Target, a DUF1249 domain-containing protein from Halomonadaceae (possibly just one domain of it): MHRHETSITLNDLIYAVIPNLNSAEKLVFSTLDSLIEEATTPLDILKRTEQRQAFGLEVHRIRINLEHLLNSYRPEVDAILRSEGEHQGPVVEADHHEADAIRSAIDIYQHVCAFQRGERPHPHLNAKSSWQTFIAQTVTAWHQHCLYNVAIGLSGLPV

Starting binder, a 63-residue minibinder: MTKKELRKKIKEVVKQRDKVADEIQRKSKNGEDYEEESREFSAYSRKFDELFEQLQEAWKAEQ

The site is mostly helical. One stretch of the target runs from Asp12 through Ala16, Asn20, Ser23, Lys26 and Leu27 to Ser34, with Tyr109, Val112 and Gln116 alongside it and a loop from Glu84 to Gln88 at one end. The binder lays two helices across this surface. Helix 1 supplies mainly hydrogen bonds and salt bridges, while helix 2 brings three phenylalanines, a tryptophan and a few polar contacts.

All structures and binding outcomes here are computed predictions, not measurements. Each variant is built on the working design, meaning the best one so far, and is compared with it.

The first variant is Q56Y, in helix 2, where the binder's Gln56 only grazes the target's Asp12. Predicted binding is sharply diminished. The variant has no reliable placement on the target, so there are no new contacts to read. A rigid aromatic ring may sit poorly beside that carboxylate, though so light an original contact hardly explains so large a loss. Gln56 stays.

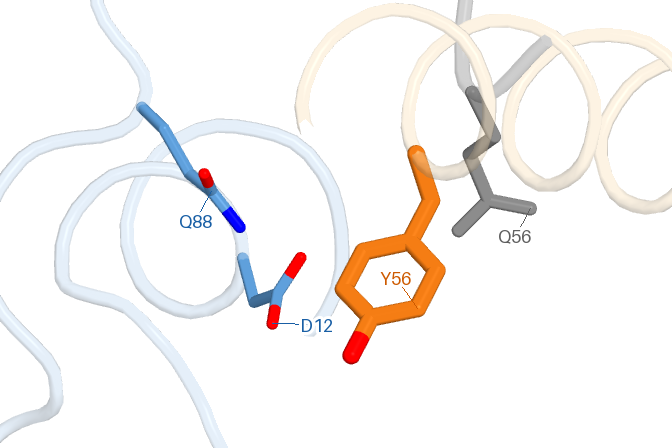
Q56Y near the target's Asp12 and Gln88, with the old side chain gray, the new one orange and target residues blue, as in all the close-ups. Each close-up shows one of several predicted models, with close polar atoms joined by dashes; only those that persist from model to model count as bonds in the text.

D18N alters a helix 1 aspartate that hydrogen bonds to the target's Ser23. With this change, the binder's predicted affinity holds about steady. Asn18 makes the same bond, which suggests that Ser23 needs a polar partner here but not a charged one. Elsewhere, the binder's Ser45 stops packing on Tyr109 and its Trp59 leaves Glu86 and His87, at no evident net cost. With nothing gained, the working design keeps Asp18.

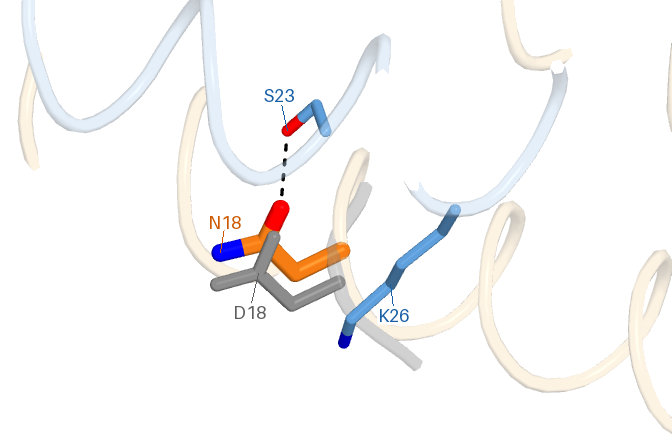
D18N, shown with the target's Ser23 and Lys26.

In helix 2, D49Q replaces an aspartate that hydrogen bonds to the target's Tyr109. The modelled complex weakens drastically, and no dependable binding geometry emerges. Glutamine can form hydrogen bonds too, but it is longer and neutral. The likely reading is that a short carboxylate has the reach and charge to suit the tyrosine hydroxyl. The change is dropped.

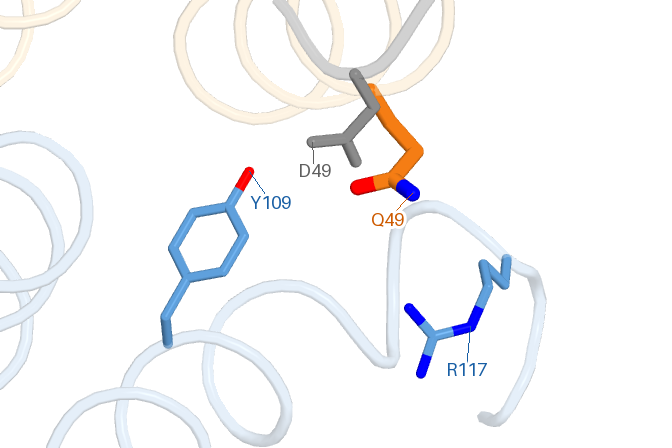
D49Q, shown with the target's Tyr109 and Arg117.

E35P and W59Y come together, at opposite ends of helix 2. The binder's Glu35 brushes the target's Ala127, and its Trp59 lies against Glu86, His87 and Gln88 in the target loop. Carrying both, the predicted complex appears about as stable as the working design's.

Pro35 has no lasting contact with the target. Tyr59 keeps the packing on Gln88 and adds hydrogen bonds to Asn11 and the backbone of Gly85, while the binder's Lys3 picks up a salt bridge with Glu86. New polar contacts may make up for the smaller ring, and proline is often tolerated at the start of a helix, but the two effects cannot be separated. Neither change is carried forward.

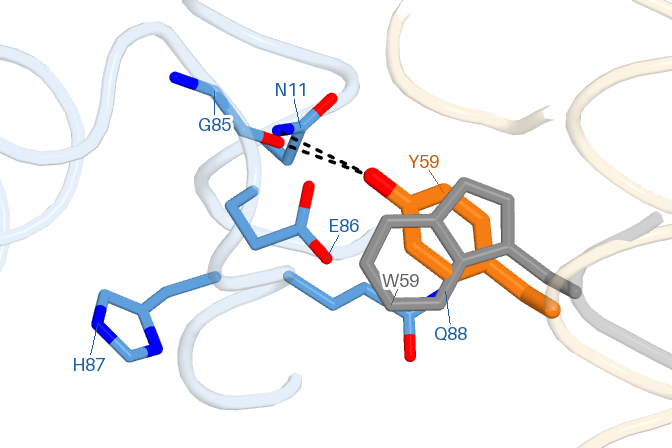
W59Y, shown with the target's Asn11 and loop residues Gly85 to Gln88.

Another pair is Y34W with F52V. Tyr34, in the loop between the binder's helices, makes glancing contact with the target's Ser30, Thr31 and Ser34, while Phe52 in helix 2 rests on Asp12 and Ala16. After these changes the binder is expected to lose affinity, and its position on the target becomes uncertain. Valine probably cannot reach the surface that the phenyl ring covered, and tryptophan may crowd the loop end. Either could be responsible, and both are discarded.

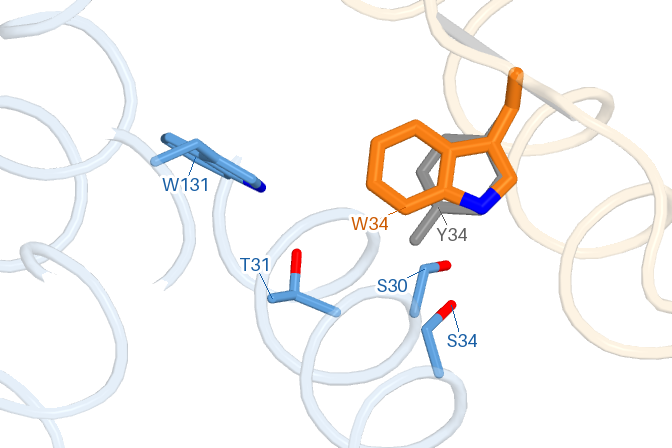
Y34W beside the target's Ser30, Thr31, Ser34 and Trp131, with the variant laid onto the earlier design's pose.

For R17Y, the residue replaced is a helix 1 arginine that hydrogen bonds to the target's Asn20 and Ser23 and also packs against Ser23. The predicted outcome is a large loss of affinity, with no trustworthy docked arrangement. Arginine's flexible chain ends in several hydrogen bond donors, so it can serve two polar residues at once. A stiff ring with one hydroxyl presumably cannot do the same, and Arg17 remains.

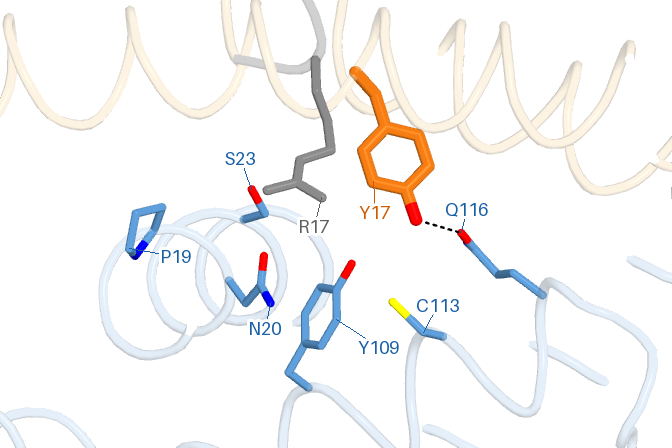
R17Y among the target's Pro19, Asn20, Ser23, Tyr109, Cys113 and Gln116.

S28A and Y34E both sit around the turn between the binder's helices. Ser28, in helix 1, packs against the target's Ser30 and hydrogen bonds to its backbone and to Ser34. Tyr34 has only its light contacts with Ser30, Thr31 and Ser34. In this double variant, predicted binding is enhanced.

Ala28 still packs on Ser30 and bonds to Ser34 through the backbone, Glu34 just skims Ser34, and the binder's Gln25 now settles against Ser30. Alanine favors a helix more than serine does, and glutamate replaces a bulky ring that was doing little at the interface. Either might help this end seat itself, so the credit belongs to the pair. Both changes enter the working design.

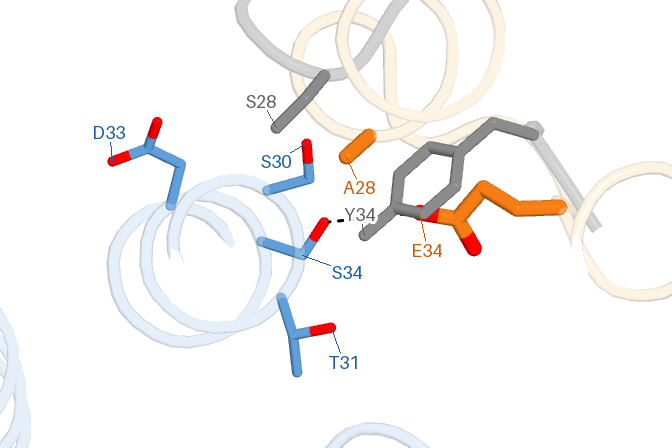
S28A and Y34E, shown with the target's Ser30, Thr31, Asp33 and Ser34.

S42A removes the hydroxyl from a helix 2 serine that packs against the target's Gln116. The binder's computed affinity falls. Ala42 still touches Gln116, but two distant contacts disappear: the hydrogen bond from the binder's Arg7 to the backbone of Glu84, and the packing of its Ala28 on Ser30. The local contacts don't explain this, although losses at both ends could reflect a subtle change in seating. Ser42 is retained.

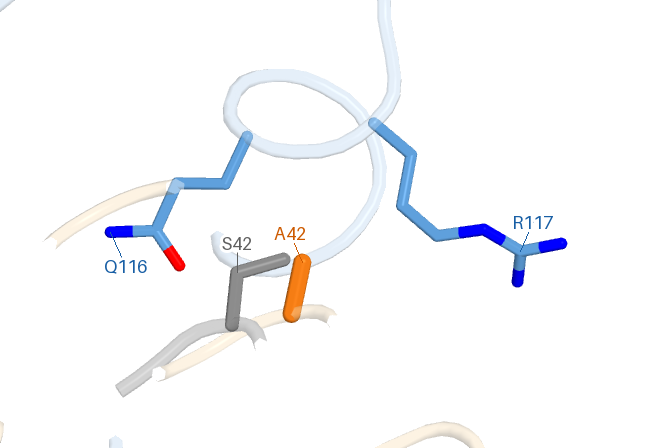
S42A, shown with the target's Gln116 and Arg117.

F41Y and F48Y each add a hydroxyl to a ring in helix 2. The binder's Phe41 lies on the target's Ser23 and Leu27, and its Phe48 on Ala16 and Asn20. Owing to the pair, the predicted complex weakens severely and has no well-defined arrangement. A hydroxyl in a closely packed spot needs both room and a hydrogen bond partner, and at least one of these positions probably fails to provide them. Both phenylalanines stay.

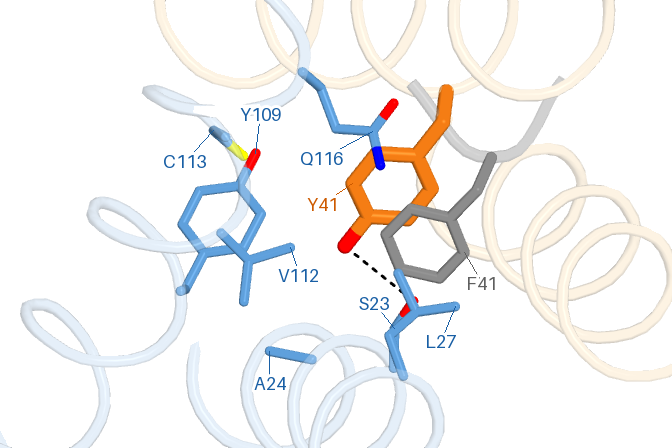
F41Y among the target's Ser23, Ala24, Leu27, Tyr109, Val112, Cys113 and Gln116.

The same two residues change in F41E with F48L, again starting from Phe41 on Ser23 and Leu27 and Phe48 on Ala16 and Asn20. This modelled complex appears far less stable than the working design's, and the binder cannot be placed with any certainty. Glutamate would put a charge against the greasy Leu27, while leucine stays nonpolar but gives up the broad, flat ring. Together with the tyrosine pair, this suggests that the patch prefers plain phenyl rings, though neither position is tested alone. The variant is set aside.

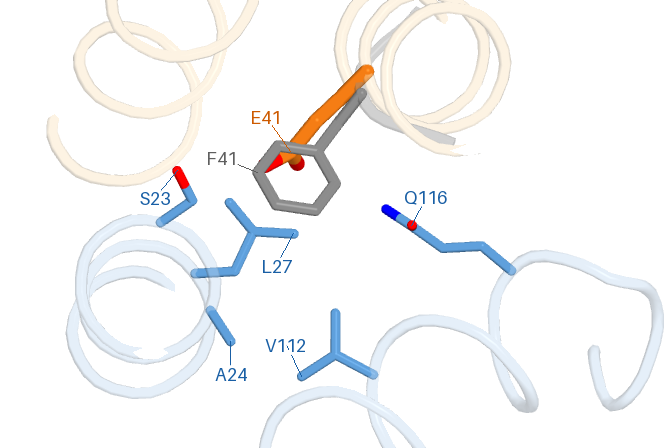
F41E beside the target's Ser23, Ala24, Leu27, Val112 and Gln116, with the variant laid onto the earlier design's pose.

Back in helix 1, D22W replaces the aspartate that forms a salt bridge with the target's Lys26. After this change, the binder is expected to show a steep loss in affinity, and the prediction offers no convincing way for it to dock. Tryptophan removes the lysine's countercharge and adds considerable bulk, either of which could do the damage. Asp22 is kept.

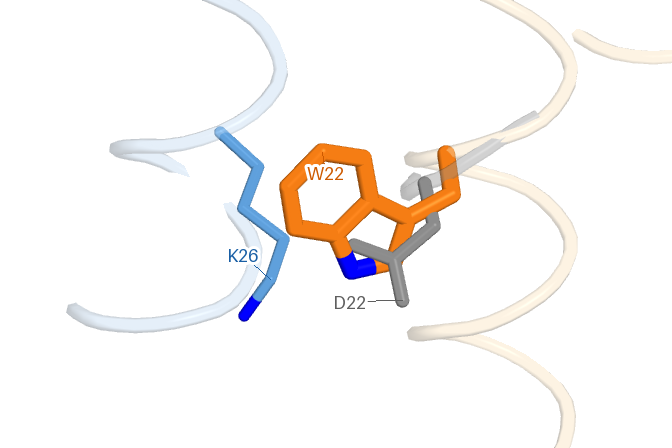
D22W, shown with the target's Lys26.

Q56R returns to the helix 2 glutamine, which in the current working design hydrogen bonds to the target's Asp12. The predicted outcome is a large gain of affinity. Arg56 forms a salt bridge with Asp12, and farther along the helix the binder's Phe41 regains the packing on Val112 seen in the starting design.

The likely reason is that a neutral hydrogen bond has become a charge pair. Tyrosine fared badly at this position, so simply being larger does not seem to be enough. A flexible, positive side chain is a natural match for an aspartate. Q56R joins the working design.

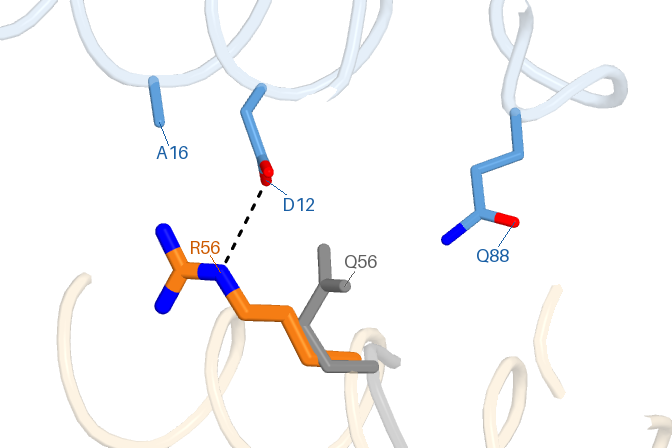
Q56R, shown with the target's Asp12, Ala16 and Gln88.

D18P and A21E fall about a turn apart in helix 1, where Asp18 hydrogen bonds to the target's Ser23 and Ala21 packs against Lys26. Predicted binding is greatly diminished. The binder shifts on the target, Pro18 holds no steady contact, and Glu21 packs and hydrogen bonds with Ser23 instead of pairing with Lys26. The binder's Arg17 loses its hold on Ser23, and its Arg7 loses the bond to the Glu84 backbone.

Proline in mid-helix may distort the backbone, and the longer glutamate may displace Arg17 from Ser23. Their shares are unknown, and neither change is adopted.

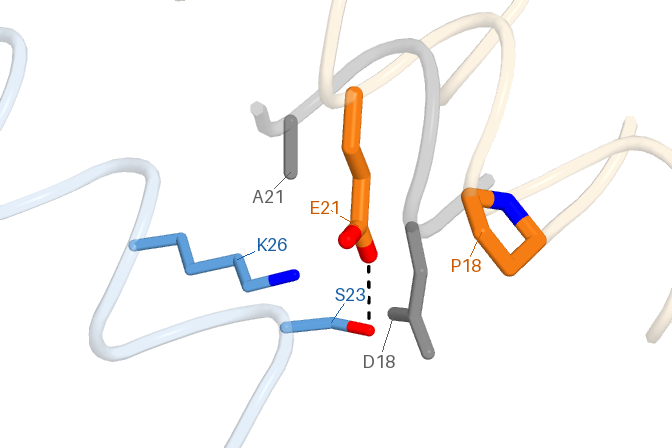
A21E and D18P, shown with the target's Ser23 and Lys26.

S42K puts a long, positive side chain in place of the helix 2 serine that rests on the target's Gln116. The binder's predicted affinity drops. Lys42 still packs there, while the binder's terminal Gln63 loses a hydrogen bond to Gln88. The target's nearby Arg117 might repel a lysine, but that would not account for the loss with alanine. Serine's combination of small size and polarity may be what suits this spot, though the contacts leave it unresolved. The working design is unchanged.

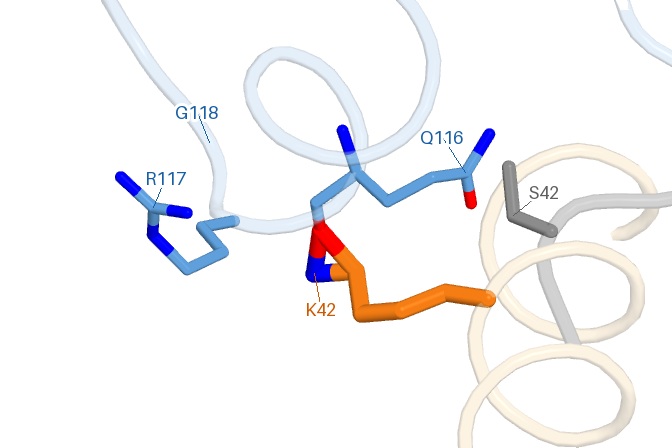
S42K, shown with the target's Gln116, Arg117 and Gly118.

R17M with S45V changes one residue in each helix. Arg17 packs and hydrogen bonds with the target's Asn20 and Ser23, while Ser45 sits against Tyr109, with a backbone hydrogen bond to it. The computed complex weakens greatly, leaving no credible bound position. Methionine is flexible like arginine but lacks its donors, which fits the earlier loss with tyrosine. Valine's branched side chain could also crowd Tyr109, so the loss cannot be assigned to position 17 alone. Both changes are left out.

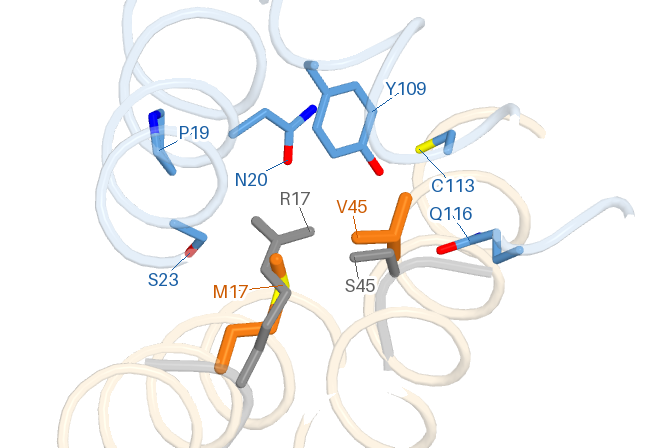
R17M and S45V near the target's Asn20, Ser23, Tyr109 and Gln116, with the variant laid onto the earlier design's pose.

F52T changes the helix 2 ring that now covers the target's Asp12, Tyr15 and Ala16. The modelled complex appears less stable than the working design's. Thr52 makes no consistent contact with the target, and the binder's Ser45 stops packing on Tyr109. Threonine is probably too short to span the gap. It is close to valine in shape, so this single change also supports the idea that F52V contributed to the earlier paired loss. Phe52 stays.

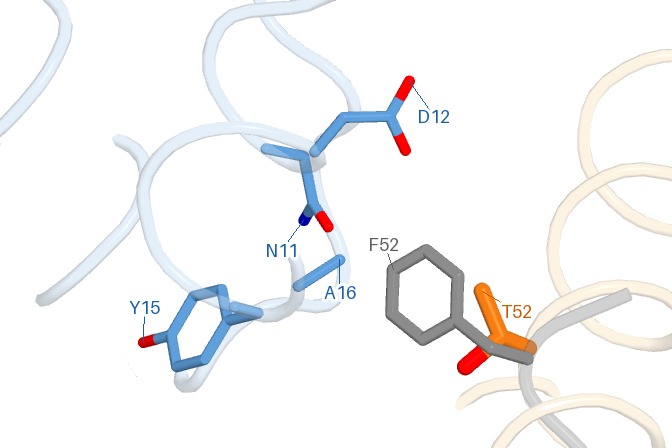
F52T, shown with the target's Asn11, Asp12, Tyr15 and Ala16.

The best design overall carries S28A, Y34E and Q56R. It is predicted to bind far better than the starting design, and its interface is modelled with confidence.

Final sequence: MTKKELRKKIKEVVKQRDKVADEIQRKAKNGEDEEEESREFSAYSRKFDELFEQLREAWKAEQ

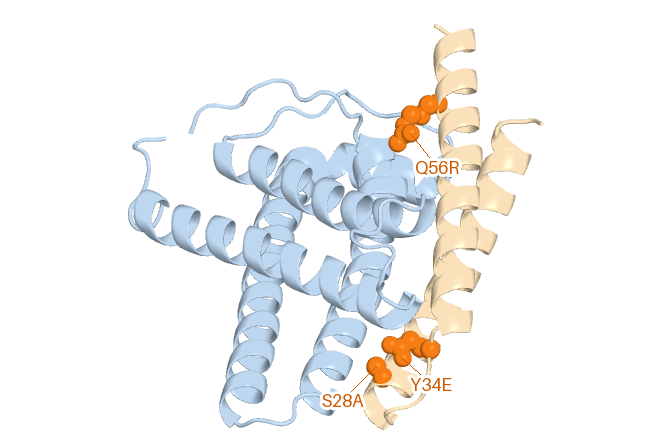
The whole final complex, with the target pale blue, the binder pale orange and the side chains that differ from the start as orange spheres.

For this target, the predictions favor a row of phenyl rings on helix 2: Phe41 over the target's Ser23, Leu27 and Val112, Phe48 over Ala16 and Asn20, and Phe52 over Asp12, Tyr15 and Ala16. Around them they favor well-matched polar partners. The binder's Arg56 pairs with Asp12, the clearest single gain, while its Asp22 pairs with Lys26, Arg17 bonds to Asn20 and Ser23, and Asp49 bonds to Tyr109.

Binder position 18 appears to accept either aspartate or asparagine against Ser23, and position 42 does best as serine among the residues tried. Ala28 and Glu34 are favored as a pair, while the ends of helix 2 look more forgiving, tolerating Pro35 with Tyr59.

The predictions argue against aromatic rings at binder positions 17, 22 and 56, glutamine at 49, and short side chains at 52. On evidence from paired changes only, they also discourage replacing the phenylalanines at 41 and 48, putting proline in the middle of helix 1, and enlarging the small residues at 21 and 45.